# Fitting an antibody Fv to an ABM domain-containing protein

The site on this Sphingomonadaceae ABM domain-containing protein posed a mixed chemical problem: acidic, basic and hydrophobic side chains lay close together across loops, helices and strands. A binder had to cover the greasy surfaces without burying polar groups unpaired.

Target: MMVNMKMALGMAAALAMAAPAAAAEYDGVVAHILAKPGKRDALIDAMRPLVAMKGCIDLVIAKDSQNEDGIWLTEIWASKQLHEEAAKGEVFTKALVNMRPLMVSIDQNYKTVPVFGTRLK

Starting Fv: VH: QVQLQESGPGLVKPSQTLSLSCTVSGGSVSSRDYMWSWIRQYPGKGLEWIGYIAYGGITNYNPSLKSRITISQHTSENQFSLKLNSVTVADTAVYYCARTNLGDTPGYDFDIWGQGTMVTVSS VL: QSVLTQPPSASGSPGQSVTISCTGTSSDVGRFFDFSWYQHHPGKAPKLIISEDNKRPSGVPDRFSGSKSGNTASLTVSGLQAEDEAEYYCSSSEIFFNYVFGGGTKLTVL

Predicted starting complex, target first:
Amino acid sequence: MMVNMKMALGMAAALAMAAPAAAAEYDGVVAHILAKPGKRDALIDAMRPLVAMKGCIDLVIAKDSQNEDGIWLTEIWASKQLHEEAAKGEVFTKALVNMRPLMVSIDQNYKTVPVFGTRLK
Amino acid sequence: QVQLQESGPGLVKPSQTLSLSCTVSGGSVSSRDYMWSWIRQYPGKGLEWIGYIAYGGITNYNPSLKSRITISQHTSENQFSLKLNSVTVADTAVYYCARTNLGDTPGYDFDIWGQGTMVTVSS
Amino acid sequence: QSVLTQPPSASGSPGQSVTISCTGTSSDVGRFFDFSWYQHHPGKAPKLIISEDNKRPSGVPDRFSGSKSGNTASLTVSGLQAEDEAEYYCSSSEIFFNYVFGGGTKLTVL
């Protein structure tokens, strides 16, 4: 998850398994962000730099069609490790400083394992 | 001008559900400019945030209590409520309701509090 | 997980200054959100005295000041008066907007 990805503890306890034979699994997030009243467009603008995060295959920011202050967020990462590294990175940290004062909550947050998609290779 | 007042039973038996209401005076519980929290204080100890409700019924709960909490708005009574299921002696506390003003940046503080209501969980 | 650590007590004589610290743990508390401070006299509602790390709400005496350095917030009460004897709590939030309070500091005016 973009805001909480520093806390991901996906240690591969069974490292004797076949993990070395394939590329790391994709890592994904689906989240809903509630902006302060009247601040959704400003928040979306503050999120635009996030597209430059290393290891992020796709980032989709969508207005919630049923809540004028809501934003749906989908992230696809090349690996959990690259996601965790980006969470410590300057791109994310600078964006979060500008996003934080415009937000009310991240009221839905789901970890996913992307399986396939048009931008997944 | 805006005032908050907690109400509910002072004594609840273990395993029952604690139900509290907070009445808002001088403002509207349904205003998009505010969100409304429940906070409790253990006897002789510190404060613990329980959760909030924002406009549109959007809630967020303390992860340690989430499975037992329901916070709801009641617009016709200009109130918001807390239900805490399956209480134990550890839930004995003074319960406060509080307001956050979303119009101010950054809007993360509790600028108005109720007077609090003591709830004891005992047989 | 995230904890705000305050000293359990502080004291000073009338007219002196006292500083109360509030330190976040290794989580990102305080890094992404501002600190606030609350004054709590027994039997009364808590009162917001510092918002946004260093701002006083209307009606709060200017002898109360706040600052932040890194993950540590500080509340300074200068020119101590008898009515400043109270419990003081810092507050901030975690990344998921989970609001947290410090354990509180009982300030005694000698």

Structures and binding changes alike were computed predictions, not measurements. Numbering is sequential along each chain. Binder residues are marked heavy or light, and unmarked residues belong to the target.

## 1. Heavy Y55E and light I95S

Heavy Y55 in CDR-H2 rested against P37 and hydrogen-bonded to D69, while light I95 in CDR-L3 grazed I106. Engineered into the starting design, the mutations loosened predicted binding. No reliable pose emerged, but glutamate near acidic D69 may have been repelled.

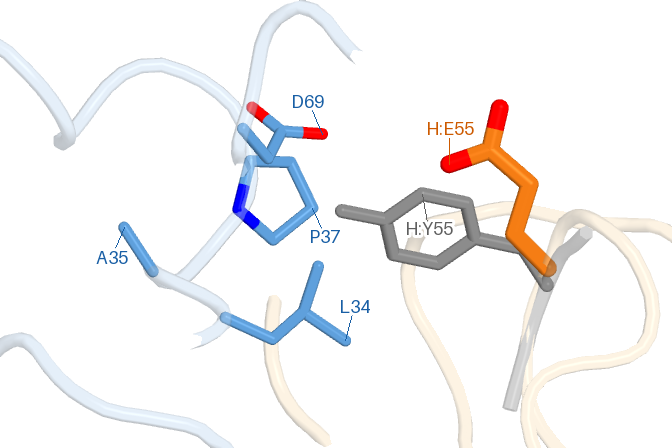
Heavy Y55E on the earlier pose, with the old side chain gray, the new one orange, and target L34, P37 and D69 blue. Only one of the repeated predictions is pictured each time, with dashes for its possible hydrogen bonds; some don't hold up in repeat predictions, and the text doesn't count them.

## 2. Light F33R

Light F33 in CDR-L1 lay against R100. With arginine there, modelled engagement was impaired. The variant could not be placed confidently; plausibly, it had traded aromatic packing for repulsion between positive charges.

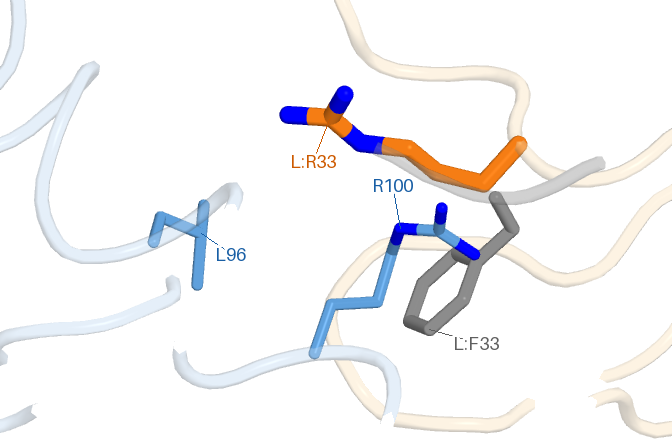
Light F33R on the earlier pose, beside target L96 and R100.

## 3. Heavy Y52P and light F32Y/I95T

Heavy Y52 in CDR-H2 hydrogen-bonded to the V104 backbone. Light F32 in CDR-L1 touched L96 and bonded through its backbone to R100, and light I95 brushed I106. The better predicted binder was the current lead. The variant's pose was uncertain, though proline could not have preserved the tyrosine's bond.

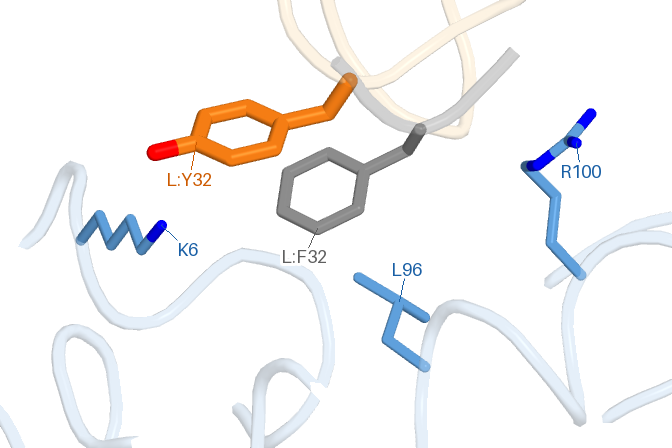
Light F32Y on the earlier pose, beside target L96 and R100.

## 4. Light F96H/F97M

In CDR-L3, light F96 grazed N109 and light F97 covered M103 through I106. The variant was expected to bind about as tightly as the current lead, which stayed. Histidine brushed I106 and N109, and heavy Y55 gained L34. Methionine still covered M103 through S105, apparently replacing much of the ring's packing.

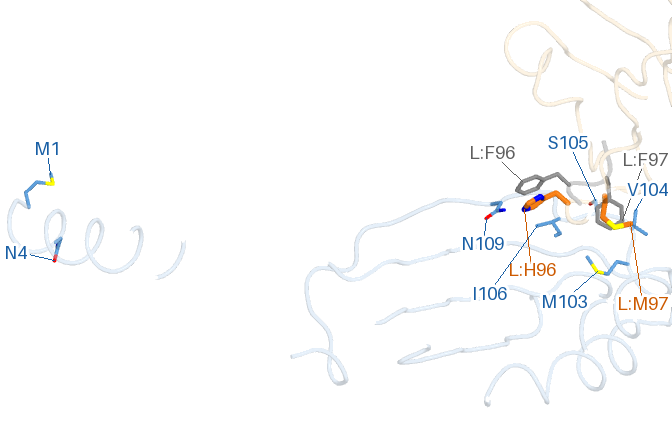
Light F96H/F97M with target M103 through I106 and N109.

## 5. Heavy T105L and light F97W

Heavy T105 in CDR-H3 skimmed K36 and P101, while light F97 lay along M103 through I106. Predicted binding worsened. Tryptophan may have been too bulky, but without a dependable pose neither mutation could be blamed.

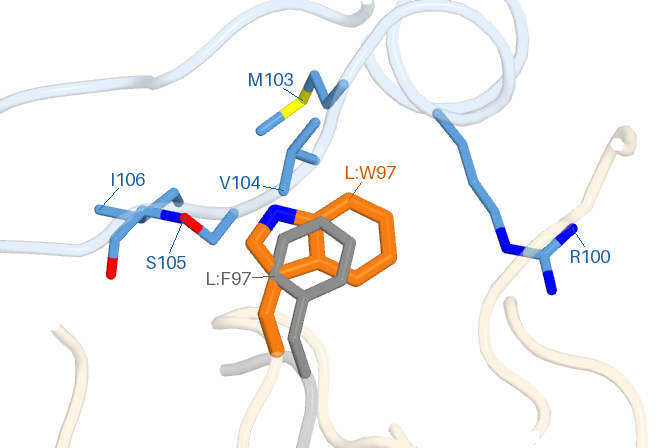
Light F97W with target R100 and M103 through I106.

## 6. Heavy L102K and light R31G/F97I

Heavy L102 in CDR-H3 grazed K36 and V104, light R31 in CDR-L1 grazed T93, and light F97 covered M103 through I106. Together, the mutations loosened modelled binding. No pose was convincing, leaving repulsion between the new lysine and K36 as one possibility.

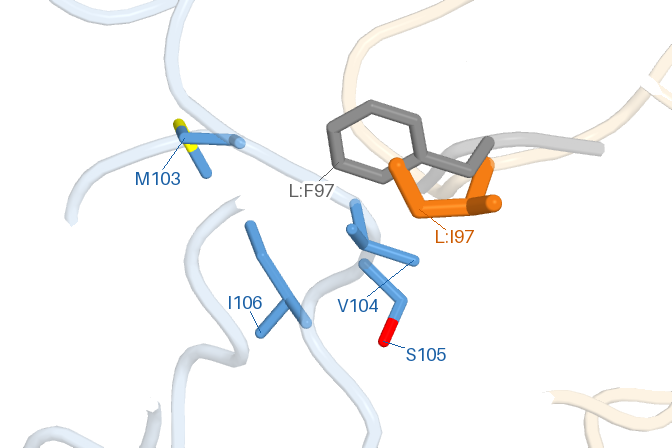
Light F97I on the earlier pose, beside target M103 through I106.

## 7. Heavy Y55R and light E94D

Heavy Y55 contacted P37 and D69, whereas light E94 in CDR-L3 had no stable partner. Predicted engagement was enhanced, and the variant became the current lead. Heavy R55 formed salt bridges with E68 and D69, and heavy Y108 gained packing against M103. Light D94 made no steady contact, so charge pairing with the acidic loop seemed the likelier cause.

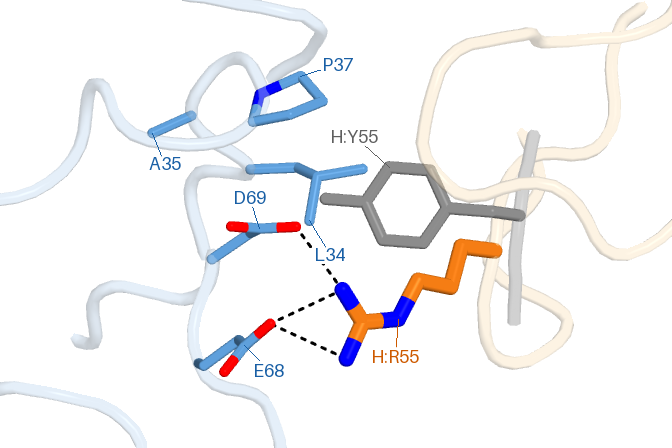
Heavy Y55R with target P37, E68 and D69.

## 8. Light F32V

Light F32 now touched T93, L96 and V97, with a backbone hydrogen bond to R100. Neither design was the clearly better predicted binder, so the current lead stayed. Valine retained only L96 and V97, suggesting that a smaller hydrophobic group sufficed.

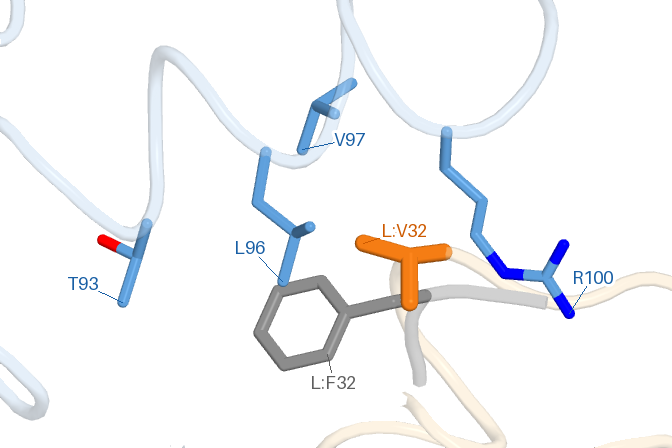
Light F32V with target T93, L96, V97 and R100.

## 9. Heavy P106G and light F97R

The backbone of heavy P106 in CDR-H3 bonded to K36, and light F97 covered M103 through I106. The variant was predicted to bind about as tightly as the current lead and was not kept.

The pose shifted: glycine merely grazed K36, heavy Y52 lost V104 and S105, and light F32 lost T93. In apparent compensation, light R97 hydrogen-bonded to the M103 and V104 backbones, while light I95 and light F96 settled against I106.

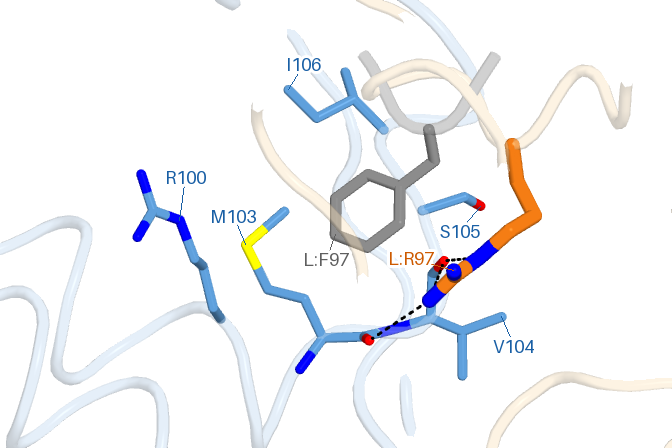
Light F97R with target R100 and M103 through I106.

## 10. Heavy D33Y/R55T and light G30R

Heavy D33 in CDR-H1 skimmed P37, heavy R55 paired with E68 and D69, and light G30 in CDR-L1 lacked a steady contact. Computed binding improved, and all three mutations were carried forward.

Heavy Y33 packed against P37, heavy T55 met L34, and light R30 hydrogen-bonded to the A87 backbone. Light F33 gained L96 and light F96 gained I106, while light F32 released T93 and L96. Collectively, the gains apparently outweighed even the lost salt bridges.

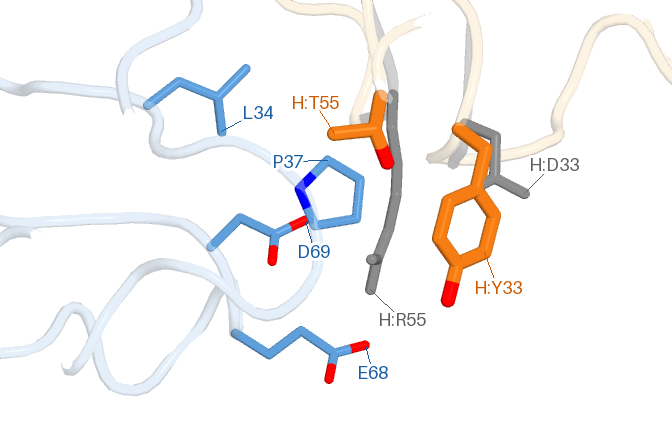
Heavy D33Y/R55T with target L34, P37, E68 and D69.

## 11. Heavy R32L and light F96L

Heavy R32 in CDR-H1 lay against P37 and formed salt bridges with E68 and D69; light F96 touched I106. The mutations greatly loosened predicted binding. No reliable pose remained, but losing the acidic loop's positive partner was a likely cause.

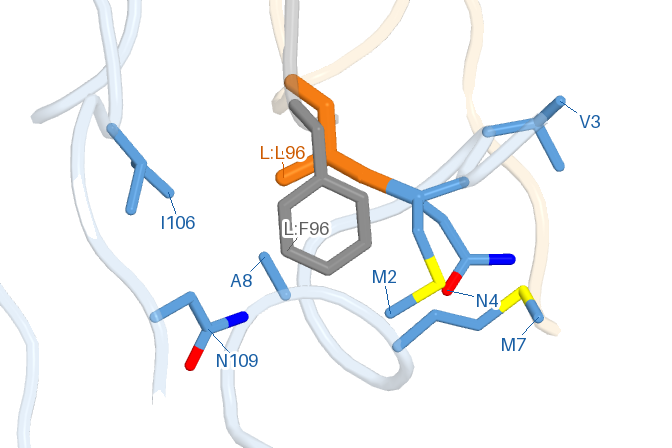
Light F96L with target N4, I106 and N109.

## 12. Heavy Y33G and light F96L

Heavy Y33 rested on P37, and light F96 on I106. With both replaced, modelled engagement was impaired. Leucine kept I106, but glycine scarcely reached P37. Light R30 lost A87 and light F33 lost L96, although heavy M35 gained V104. The missing tyrosine ring seemed the likelier cause.

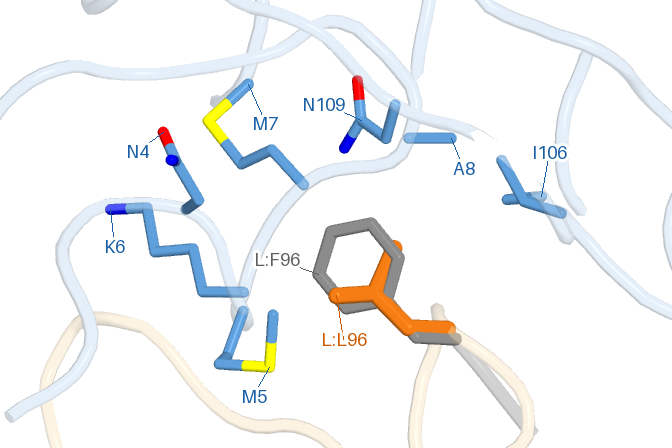
Light F96L with target M5, I106 and N109.

## 13. Light S93R

Light S93 in CDR-L3 hydrogen-bonded to R100. The prediction favored neither design, and serine stayed. Arginine only brushed R100, M103 and V104. The salt bridge from light D34 to R100 disappeared, as did some packing against F92 and L96. New contacts from heavy Y108 to the P101 backbone and light F97 to I106 may have compensated.

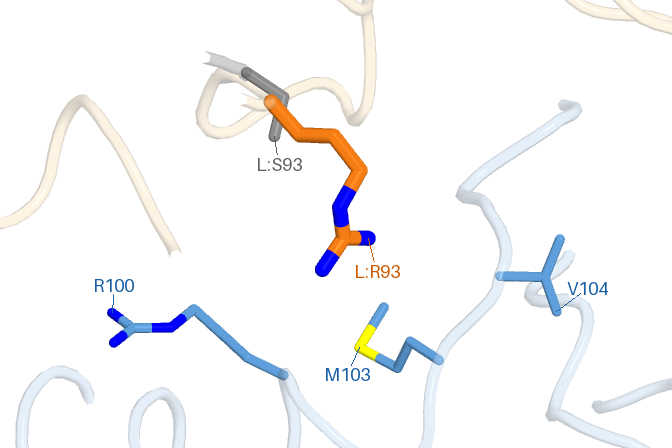
Light S93R with target R100, M103 and V104.

## 14. Heavy Y33D/P106G and light R30G

Heavy Y33 covered P37, light R30 bonded to A87, and heavy P106 by now lacked a steady partner. The variant was expected to bind less tightly than the current lead. Heavy D33 and heavy G106 only grazed the target, and light G30 had no stable contact. Light D94 also lost R100, and light F96 lost I106. The two reversions probably undid gains from step 10.

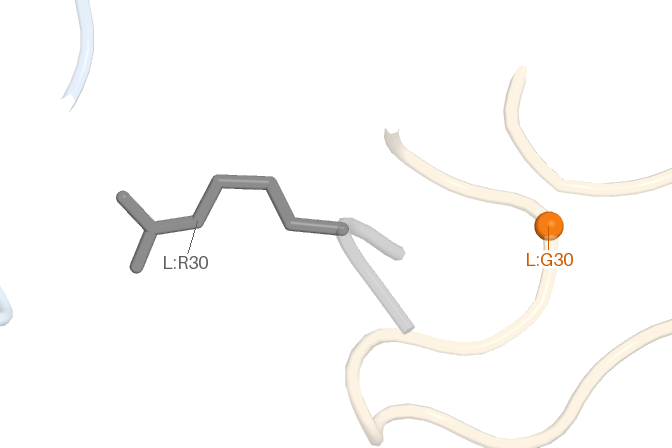
Light R30G, with the old binder laid onto the new pose and no target residue near enough to draw.

## 15. Heavy M35R

Heavy M35 in CDR-H1 scarcely reached V104. Predicted binding improved with arginine, and the variant became the current lead. Heavy R35 lay against V104 and hydrogen-bonded to its backbone, while heavy Y52 switched its bond from that backbone to S105. A long hydrogen-bond donor apparently suited this strand's accessible backbone.

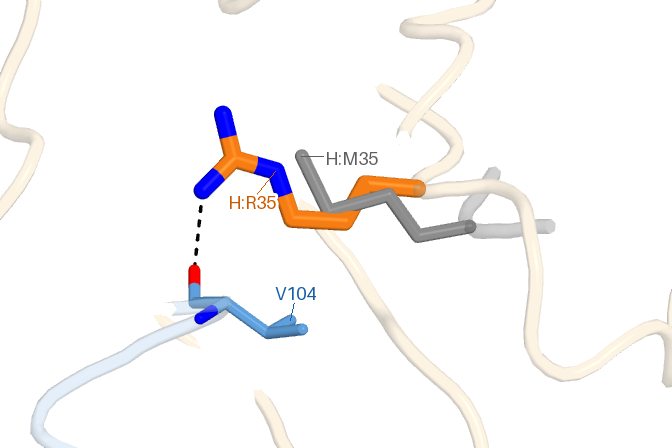
Heavy M35R with target V104.

## 16. Light S93F/D94Y

Light S93 and the backbone of light D94 both hydrogen-bonded to R100. Built into the current lead, the mutations sharply loosened modelled binding. No trustworthy pose emerged; two large rings may have disrupted the polar contacts around R100.

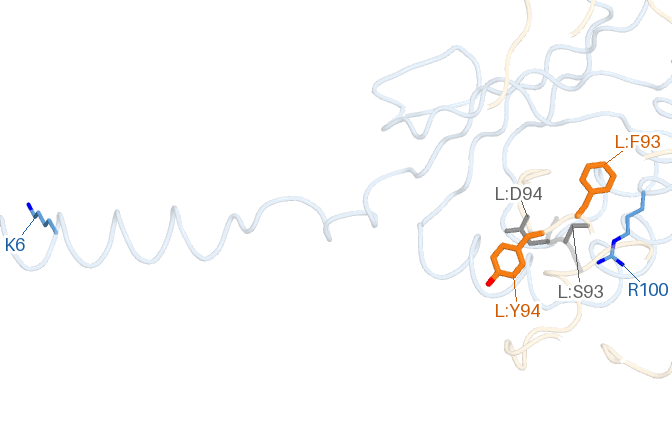
Light S93F/D94Y with target K6 and R100.

## 17. Heavy R35M/G103N and light D28N

Heavy R35 held V104, while heavy G103 in CDR-H3 and light D28 in CDR-L1 had no stable contacts. Predicted engagement was impaired. Methionine only brushed V104, heavy N103 found no steady partner, light N28 grazed K88, and heavy L102 gained P37. Losing the arginine's backbone bond was the simplest explanation, consistent with step 15.

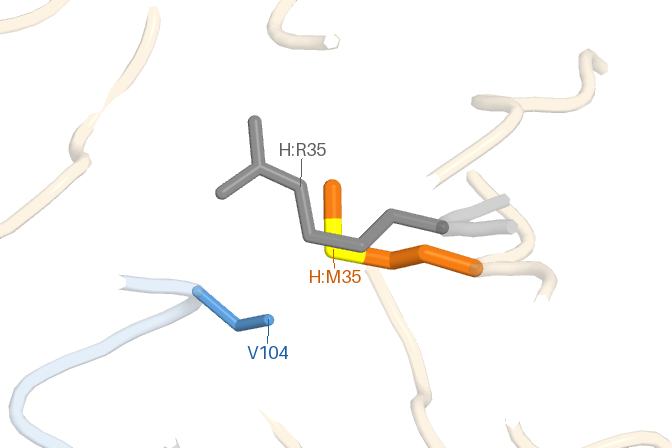
Heavy R35M with target V104.

## What the predictions favored

The best design came from step 15 and carried heavy D33Y/M35R/Y55T and light G30R/E94D. It was predicted to bind far better than the start, with a confidently modelled interface.

Final Fv: VH: QVQLQESGPGLVKPSQTLSLSCTVSGGSVSSRYYRWSWIRQYPGKGLEWIGYIATGGITNYNPSLKSRITISQHTSENQFSLKLNSVTVADTAVYYCARTNLGDTPGYDFDIWGQGTMVTVSS VL: QSVLTQPPSASGSPGQSVTISCTGTSSDVRRFFDFSWYQHHPGKAPKLIISEDNKRPSGVPDRFSGSKSGNTASLTVSGLQAEDEAEYYCSSSDIFFNYVFGGGTKLTVL

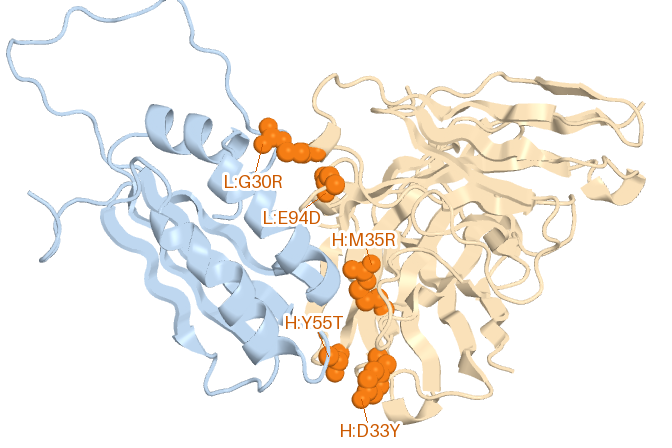
The final complex, with the target pale blue, the binder pale orange, and side chains differing from the start as orange spheres.

On the heavy chain, the predictions favored a positive charge at heavy R32 facing E68 and D69, a ring at heavy Y33 against P37, and hydrogen-bonding side chains at heavy R35 and heavy Y52 along V104 and S105. Heavy Y108 bonded to the backbones of R100, P101 and M103, while heavy I58 and heavy L102 supplied nonpolar packing.

On the light chain, they favored surrounding R100 with the ring of light F33, the acid of light D34, the hydroxyl of light S93 and the backbone of light D94. Light R30 reached A87, and hydrophobic light I95, F96 and F97 covered the target's F92, L96 and M103 through I106. Light position 32 tolerated valine, and light position 97 accepted methionine or arginine alongside other mutations.

The predictions disfavored arginine at light 33. Combined mutations also argued, less certainly, against an acid at heavy 55, removing the ring at heavy 33 and, above all, removing the charge at heavy 32 or placing bulky aromatics at light 93 and 94.